Biochemist: A binder must pay for stripping water from a surface where charged side chains lie among aromatic and aliphatic ones. How does a minibinder manage that on HisH, a subunit of imidazole glycerol phosphate synthase?

The target sequence is: MTIAVIDYGMGNLHSVAKALEHVTHENVVVTRDARRIRGATRLVLPGQGAIRDCMGELEKTELRGLVEELLAAQEKPLLGICVGQQMLLDHSEENGGIGCLGFLRGEVKKFPADMRDDMDHRLKVPHMGWNLVHQHHDHPLWAGIDQDEHFYFVHSYYVEAADDATVFGTTDYGRVSAHVAVGRDATFAVQFHPEKSSRAGLQLLENFVQWTP

The starting binder is: QNSRLSDAERERRFRIYQIFFDALQEYDMADSDGEIMDRIFDFLFELLDSDLSDEEVAERLRELLEEIKNQ

Predicted structure:
């Protein structure tokens, strides 16, 4: 039984792998080898930085076709993290616009400038730090996690999924309600970093390694 | 063998995560820049791999956070 963290050259692979190793005795491998990825029982699609660079590296490593095939099949649990969530949508506004993997209908949008919180303090972009995640719809990955738990965020763009049935969590930042947990079938993806979140983040990773969709 | 953690292993790891994040909040470091956060999380994983008691974990973490704050 192996969990593969897909190494296309982007993402905080070390932190993700180490956090997974601390919630299971299953073998965790960071790999770009297509045979290892196909042979794994569970998959993690990480991502960090600009989505243009993530999509570019996925092409350059020749893993895009494999990831598209695995997403189409929906036979293995897959967890997308941070930019890995954003890559699942149709399109991102970042860098003047870029086509993504198109697994979920919707768009990735930039946070508006000049937002303020309830105390009339200026909110910064990127959205960085701890924020509440409001859970929508039951999901196995939410097991043992209280409603409105805090998770760690660091992002300048956010997902707006077109189909409410695919939205499993939102967070408020200024006037924006960002879709920060999305998925369908055997795929679940989050904007926040469960590997850098408190007990709730660790619990979500434990739920993932036990998930049988 | 069984892929699940024993209750004792799981309990210890979840406790250490809680101690760690309580300290980050106490030192107001949860929104530190990426390099500082990477250093802090590398230390967390080192503590998780150790045999240190909860009290020793808290002490080591406090020492690191004080060091970062004073630089």
């Amino acid at each position: 039984m192996t969990i593969a963290v897909i190494d296309y050259g982007m993402g905080n692979l070390h932190s993700v792998a180490k956090a997974l190793e601390h919630v299971t005795h299953e073998n965790v491998v960071v790999t770009r080898d297509a045979r290892r990825i196909r042979g794994a029982t569970r998959l993690v699609l990480p991502g960090q930085g600009a989505i243009r660079d993530c999509m570019g590296e996925l092409e350059k490593t020749e893993l895009r076709g494999l990831v598209e095939e695995l997403l189409a099949a929906q036979e293995k649990p897959l967890l997308g993290i941070c930019v890995g969530q954003q890559m699942l949508l149709d399109h991102s506004e970042e860098n003047g616009g870029i086509g993504c993997l198109g697994f979920l209908r919707g768009e990735v949008k930039k946070f508006p400038a000049d937002m303020r919180d309830d105390m009339d303090h200026r909110l910064k972009v990127p959205h960085m730090g701890w924020n509440l995640v409001h859970q929508h719809h039951d999901h196995p990955l939410w097991a043992g996690i209280d409603q409105d738990e805090h998770f760690y965020f660091v992002h300048s763009y956010y997902v707006e999924a077109a189909d409410d049935a695919t939205v499993f969590g939102t967070t408020d930042y200024g006037r924006v309600s960002a879709h920060v947990a999305v998925g369908r079938d055997a795929t679940f993806a989050v904007q926040f970093h469960p590997e850098k979140s408190s007990r709730a983040g660790l619990q979500l990773l434990e739920n993932f390694v036990q998930w049988t969709p | 063998q069984n892929s699940r953690l024993s209750d004792a292993e799981r309990e210890r790891r979840f406790r250490i995560y809680q101690i760690f994040f309580d300290a980050l909040q106490e030192y107001d470091m949860a929104d530190s820049d990426g390099e500082i956060m990477d250093r802090i999380f590398d230390f967390l994983f080192e503590l998780l791999d150790s045999d240190l008691s909860d009290e020793e974990v808290a002490e080591r973490l406090r020492e690191l956070l004080e060091e970062i704050k004073n630089q």

Structural biologist: The structures here are predicted, and the binding outcomes are computed from them, not measured.

Biochemist: The first binder mutant has L to I at position 5 and F to W at position 14. Loop residue L5 rests on target V23, T24 and H25; F14, in helix 1, on target R199, L202, Q203 and E206. Is affinity left intact?

Structural biologist: No, predicted affinity drops. No reliable pose emerges, so I cannot tell which change of shape is responsible.

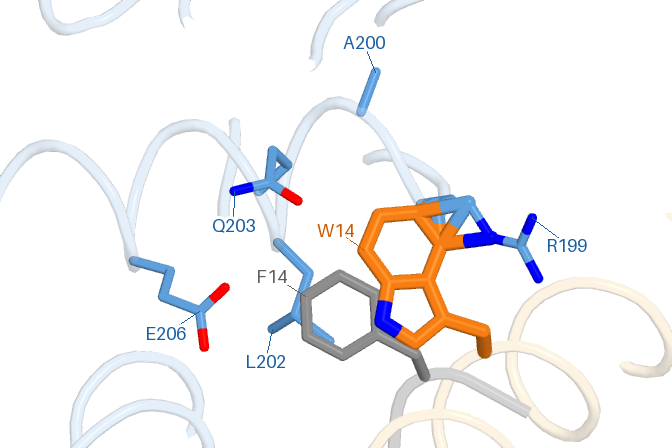
F to W at position 14 near target R199, L202, Q203 and E206, with the old side chain gray, the new orange and the target blue. These views use one predicted model apiece and draw its polar contacts as dashes; the description keeps to bonds found in a majority of the models.

Biochemist: Take R to G at position 4 and A to M at position 30, both in loops. R4 grazes target H25 and Q210; A30 touches target W130. Is this mutant predicted to bind more strongly?

Structural biologist: No, it appears weaker, and its placement is uncertain. Glycine may loosen the loop, though neither edit is isolated.

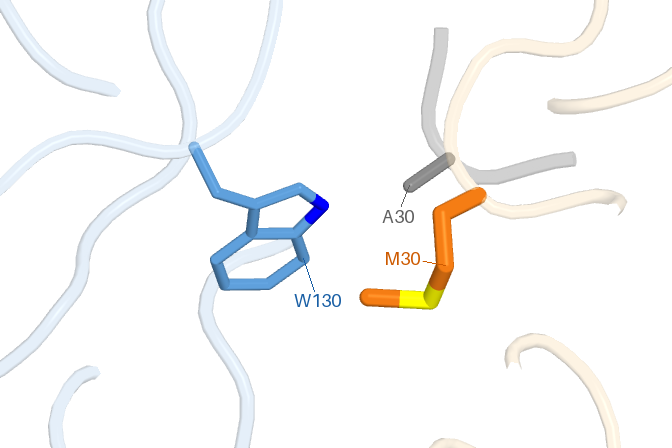
A to M at position 30 beside target W130.

Biochemist: In helix 1, R10 hydrogen-bonds to target Q203 and forms a salt bridge with E206, while Q18 meets target R199. Are R to Y at position 10 and Q to K at position 18 likely to reinforce the interaction?

Structural biologist: No, it is likely undermined, with no dependable pose. Losing the salt bridge or putting lysine beside arginine could each hurt.

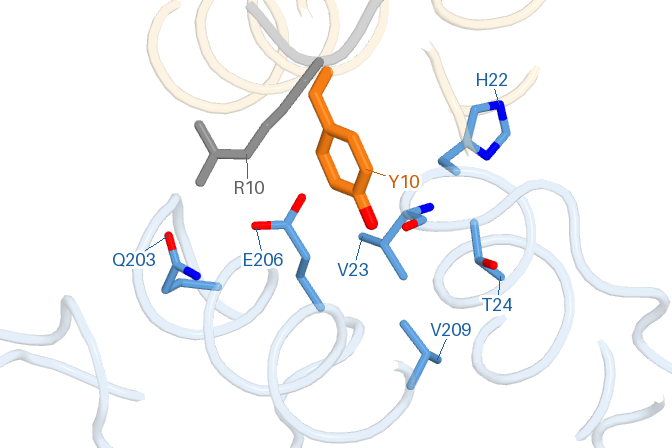
R to Y at position 10, overlaid on the earlier pose, near target Q203 and E206.

Biochemist: Binder R13 and L48, one from each helix, touch target H22, and R13 hydrogen-bonds to its backbone. What would you expect from R to I at position 13 and L to W at position 48?

Structural biologist: Expect weaker binding, likely. The geometry is unresolved, though tryptophan might crowd that histidine.

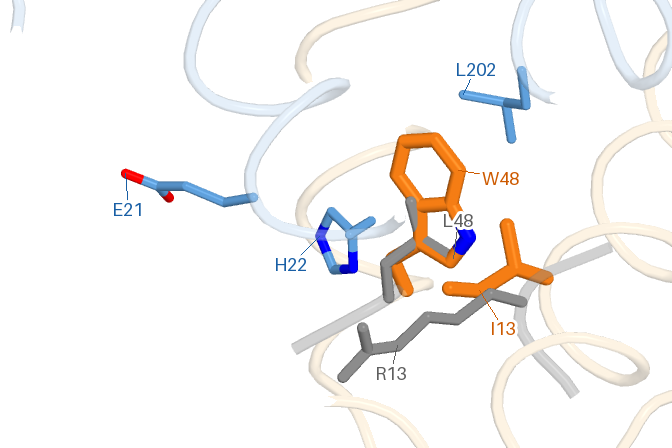
R to I at position 13 and L to W at position 48 around target H22.

Biochemist: Consider F to L at both positions 14 and 41. F14 covers the patch around target L202; F41, in helix 2, lies against target K196. A gain or a loss?

Structural biologist: A large predicted loss, without a credible pose. Smaller side chains may bury too little of this interface. The starting design remains the running best.

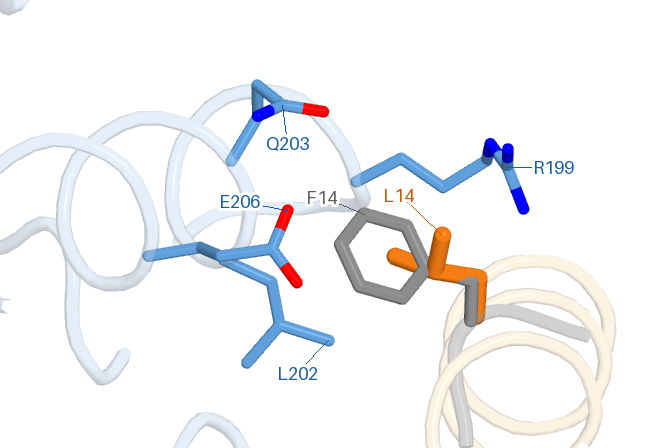
F to L at position 14, overlaid on the earlier pose, near target R199 and L202.

Biochemist: Loop residue N2 only brushes target H25, and A30 touches target W130. Do N to P at position 2 and A to M at position 30 leave affinity intact?

Structural biologist: Predicted affinity actually rises greatly, making this the running best. P2 has no lasting contact, while M30 lies against target W130 and Y152 and makes a backbone hydrogen bond to K196. Flexible, nonpolar methionine plausibly suits those rings. Yet it also appears in the weaker mutant with G4, so the accompanying edit matters.

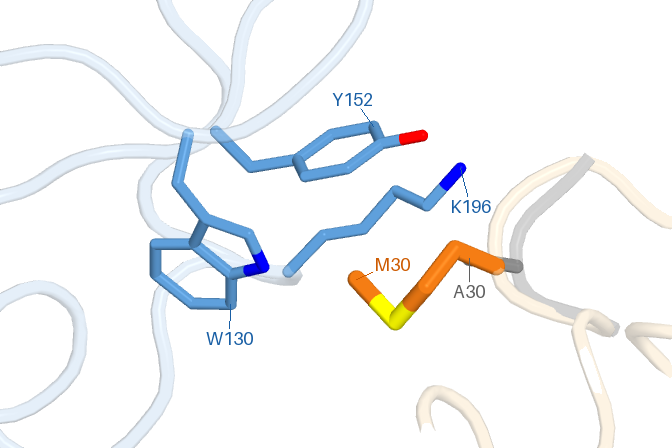
A to M at position 30 near target W130, Y152 and K196, with the old binder overlaid on the new pose.

Biochemist: Next are E to R at position 9 and D to E at position 31. Helical E9 hydrogen-bonds to target H25, and loop residue D31 to target Y152. Is stronger binding predicted?

Structural biologist: No, it appears weaker. R9 finds no stable partner, and E31 merely skims target M128. Both hydrogen bonds disappear, suggesting that reach matters as well as charge.

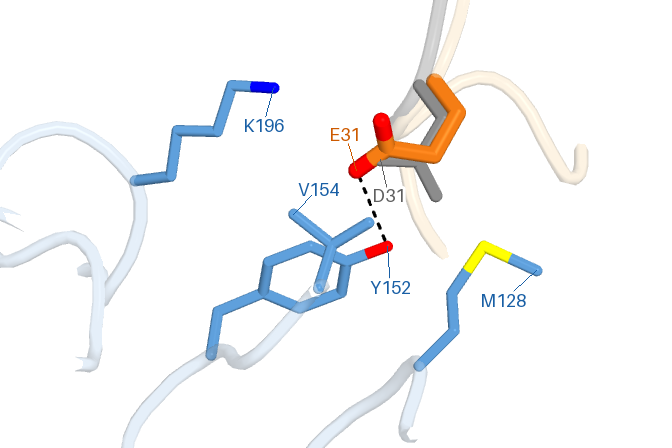
D to E at position 31 near target M128 and Y152.

Biochemist: Neither S32, in the binder's loop, nor G34, in helix 2, holds a steady contact. Are S to A at position 32 and G to M at position 34 likely to reinforce binding?

Structural biologist: Yes, greatly, in the prediction, and this becomes the running best. The pose shifts, both positions make backbone hydrogen bonds to target Y152, and M34 nestles against target Y152, V154, H193 and K196. Methionine probably fills space that glycine leaves empty, although alanine may contribute.

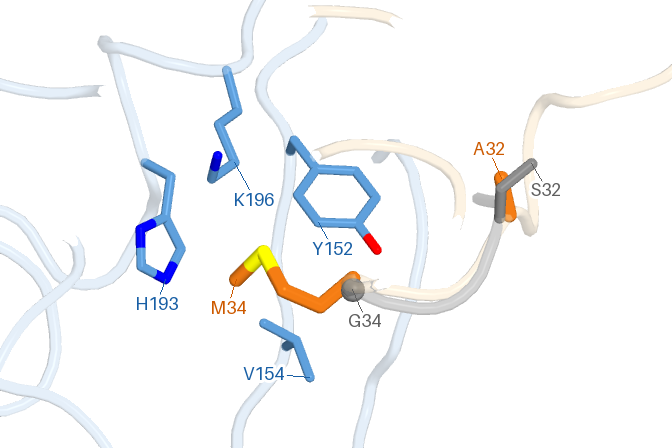
G to M at position 34 and S to A at position 32 near target Y152, V154, H193 and K196, with the old binder overlaid on the new pose.

Biochemist: What would you expect from R to H at position 13 and F to Y at position 21? R13 holds target H22; F21, further along helix 1, contacts target W130, H150 and S198.

Structural biologist: Expect much weaker binding. No trustworthy pose shows why, but burying tyrosine's hydroxyl could be costly.

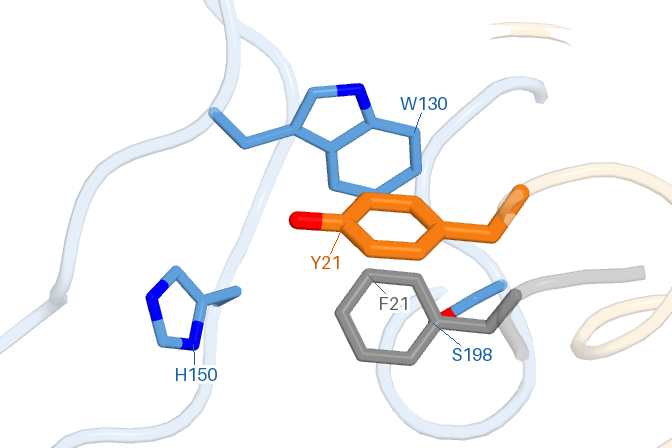
F to Y at position 21 among target W130, H150 and S198.

Biochemist: Would R to N at position 13 with Y to W at position 17 be a gain or a loss? R13 engages target H22, and Y17, a turn away, meets target S198, R199 and L202.

Structural biologist: A predicted loss. Binder N13 keeps the histidine contacts, while W17 touches target A19, S198 and L202 and hydrogen-bonds to the S198 backbone. Those contacts don't explain the decline.

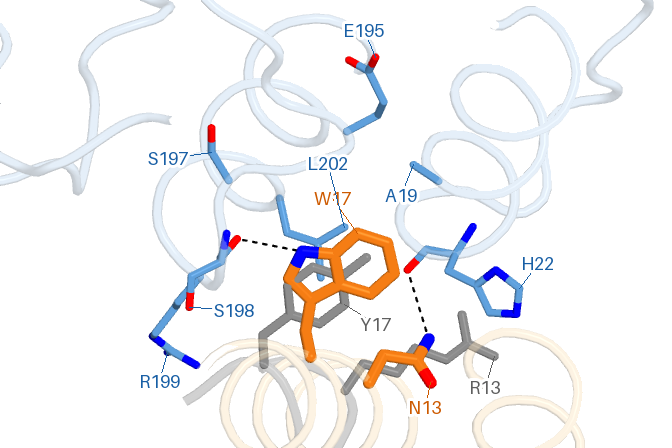
Y to W at position 17 and R to N at position 13 near target A19, H22, S198 and L202.

Biochemist: Loop residue S3 makes backbone hydrogen bonds to target T24 and H25. D38, in helix 2, hydrogen-bonds to target N12 and pairs with K196. Does affinity survive S to M at position 3 and D to M at position 38?

Structural biologist: No, computed affinity drops sharply, and the pose is uncertain. Methionine cannot replace aspartate's salt bridge, which is one plausible cause.

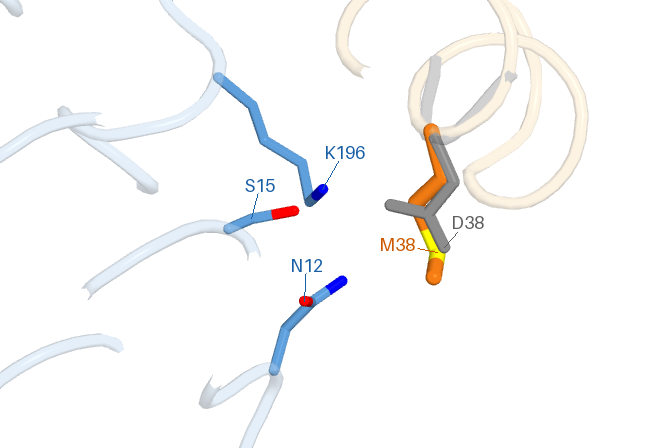
D to M at position 38, overlaid on the earlier pose, near target N12 and K196.

Biochemist: Is the mutant with Q to W at position 18 and M to Q at position 34 predicted to bind more strongly? Q18 now hardly reaches target R199; M34 occupies the patch around target Y152 and V154.

Structural biologist: No, it appears far weaker, with no settled placement. A polar amide may suit that patch poorly, or tryptophan may be at fault.

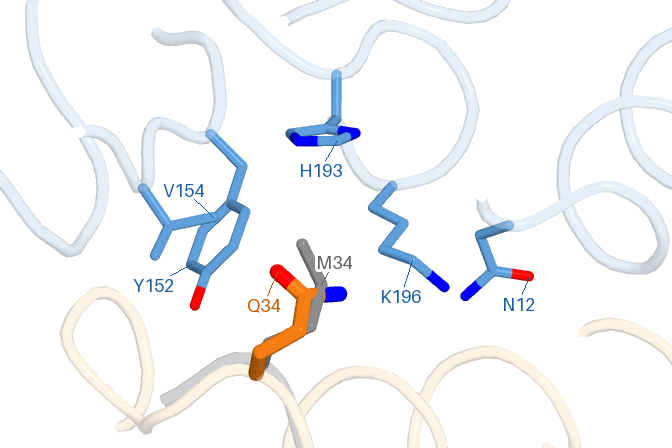
M to Q at position 34, overlaid on the earlier pose, near target Y152, V154 and H193.

Biochemist: Binder F20 and L24, in helix 1, both lean on target W130. Are F to N at position 20 and L to I at position 24 likely to reinforce the interaction?

Structural biologist: Yes, the prediction has it reinforced, and both edits join the running best. I24 keeps the tryptophan contact, N20 has no steady partner, and binder F41 gains target S197. Perhaps crowding eases, but the contacts leave the cause unclear.

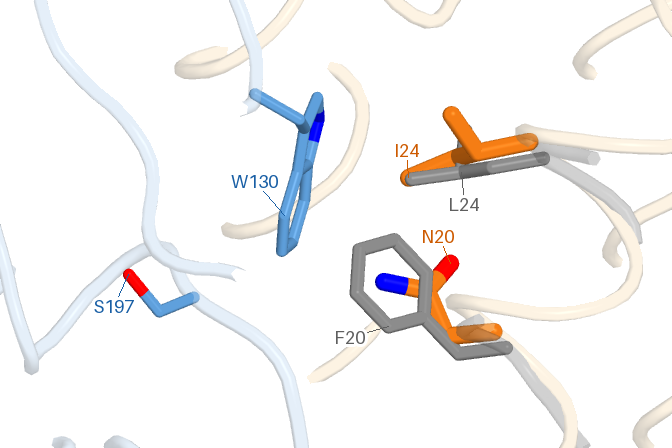
F to N at position 20 and L to I at position 24, with target W130 and S197.

Biochemist: What would you expect from Q to W at position 18 and A to M at position 32? Q18 touches target R199, and A32's backbone bonds to target Y152.

Structural biologist: Expect far weaker binding. M32 keeps that bond, but W18 has no persistent contact, and binder M30 loses its backbone bond to target W130 and its contact with H150. The loop may be disturbed, though W18, shared with another much weaker mutant, is also suspect.

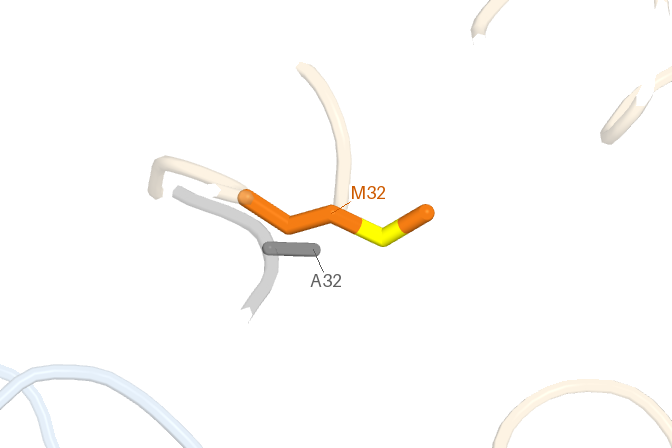
A to M at position 32, with no target residue close enough to draw.

Biochemist: F14 still covers the patch around target L202, and F41 spans target E195, K196 and S197. Would F to W at position 14 with F to L at position 41 be a gain or a loss?

Structural biologist: Neither, as modelled, so the running best stands. W14 adds target V23 and a hydrogen bond to Q203. L41 keeps only target K196, and binder M34 loses packing against target Y152, V154 and H193. Gains and losses may cancel.

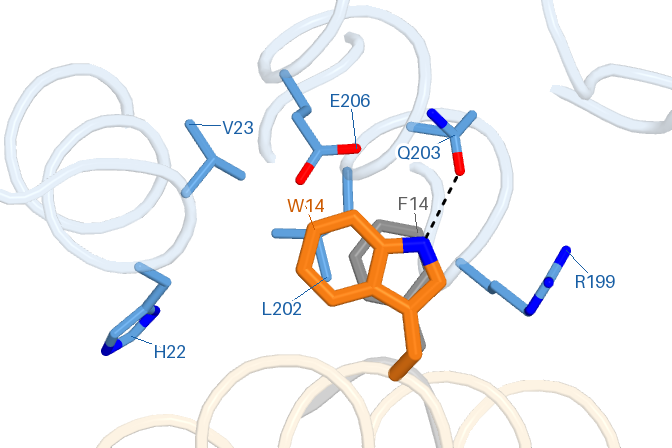
F to W at position 14 near target V23, L202 and Q203.

Biochemist: Do R to A at position 13 and F to I at position 14 leave affinity intact? R13 bonds to target H22's backbone; F14 meets target R199, L202, Q203 and E206.

Structural biologist: Yes, predicted affinity is about the same, and neither edit is kept. A13 touches target H22 without the bond, and I14 retains target R199 and L202. Binder Y17 gains a hydrogen bond to target E195's backbone, which may compensate.

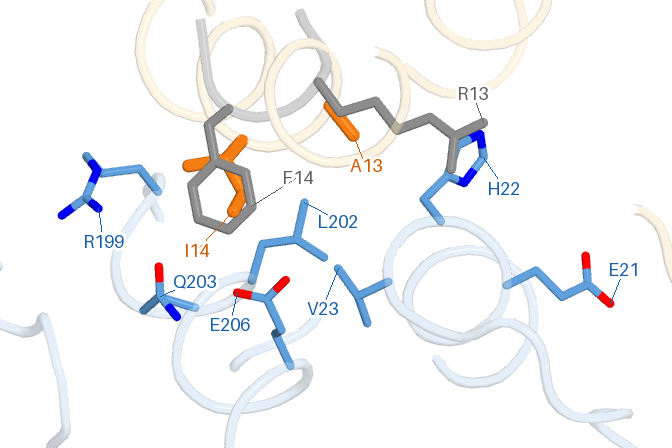
F to I at position 14 and R to A at position 13 near target H22, R199 and L202.

Biochemist: Which design is best overall?

Structural biologist: The one carrying P2, N20, I24, M30, A32 and M34, predicted to bind far better than the start, with a confidently modelled interface.

Its sequence is: QPSRLSDAERERRFRIYQINFDAIQEYDMMDADMEIMDRIFDFLFELLDSDLSDEEVAERLRELLEEIKNQ

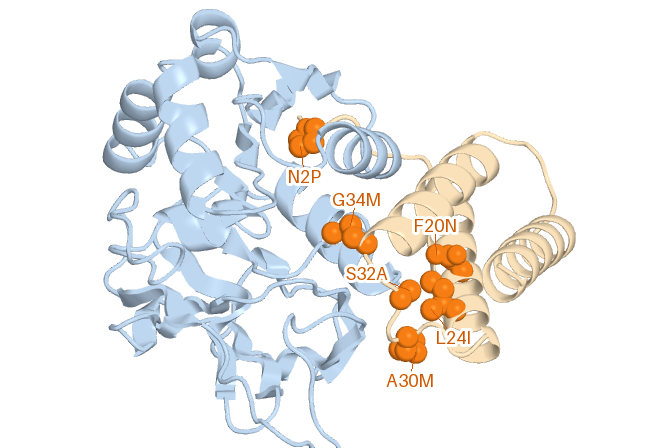
The final complex, with the target pale blue, the binder pale orange and side chains that differ from the start as orange spheres.

Biochemist: So what does this target want?

Structural biologist: The predictions favor methionines at binder positions 30 and 34, against target W130 and Y152 respectively, with backbone hydrogen bonds from the intervening loop and nonpolar F21 and I24 alongside. The best design also keeps binder Y17 on target L202, F45 and L48 on target H22, and salt bridges from binder R10, D38 and D49 to target E206, K196 and K18. Binder positions 13, 14 and 41 tolerate some changes in the improved interface, with 14 and 41 staying hydrophobic, and position 20 needs no ring.

Paired edits make individual blame uncertain, but the predictions disfavor mutants that remove the charge at binder position 10 or 38, add polarity at 21 or 34, or put tryptophan at 17, 18 or 48.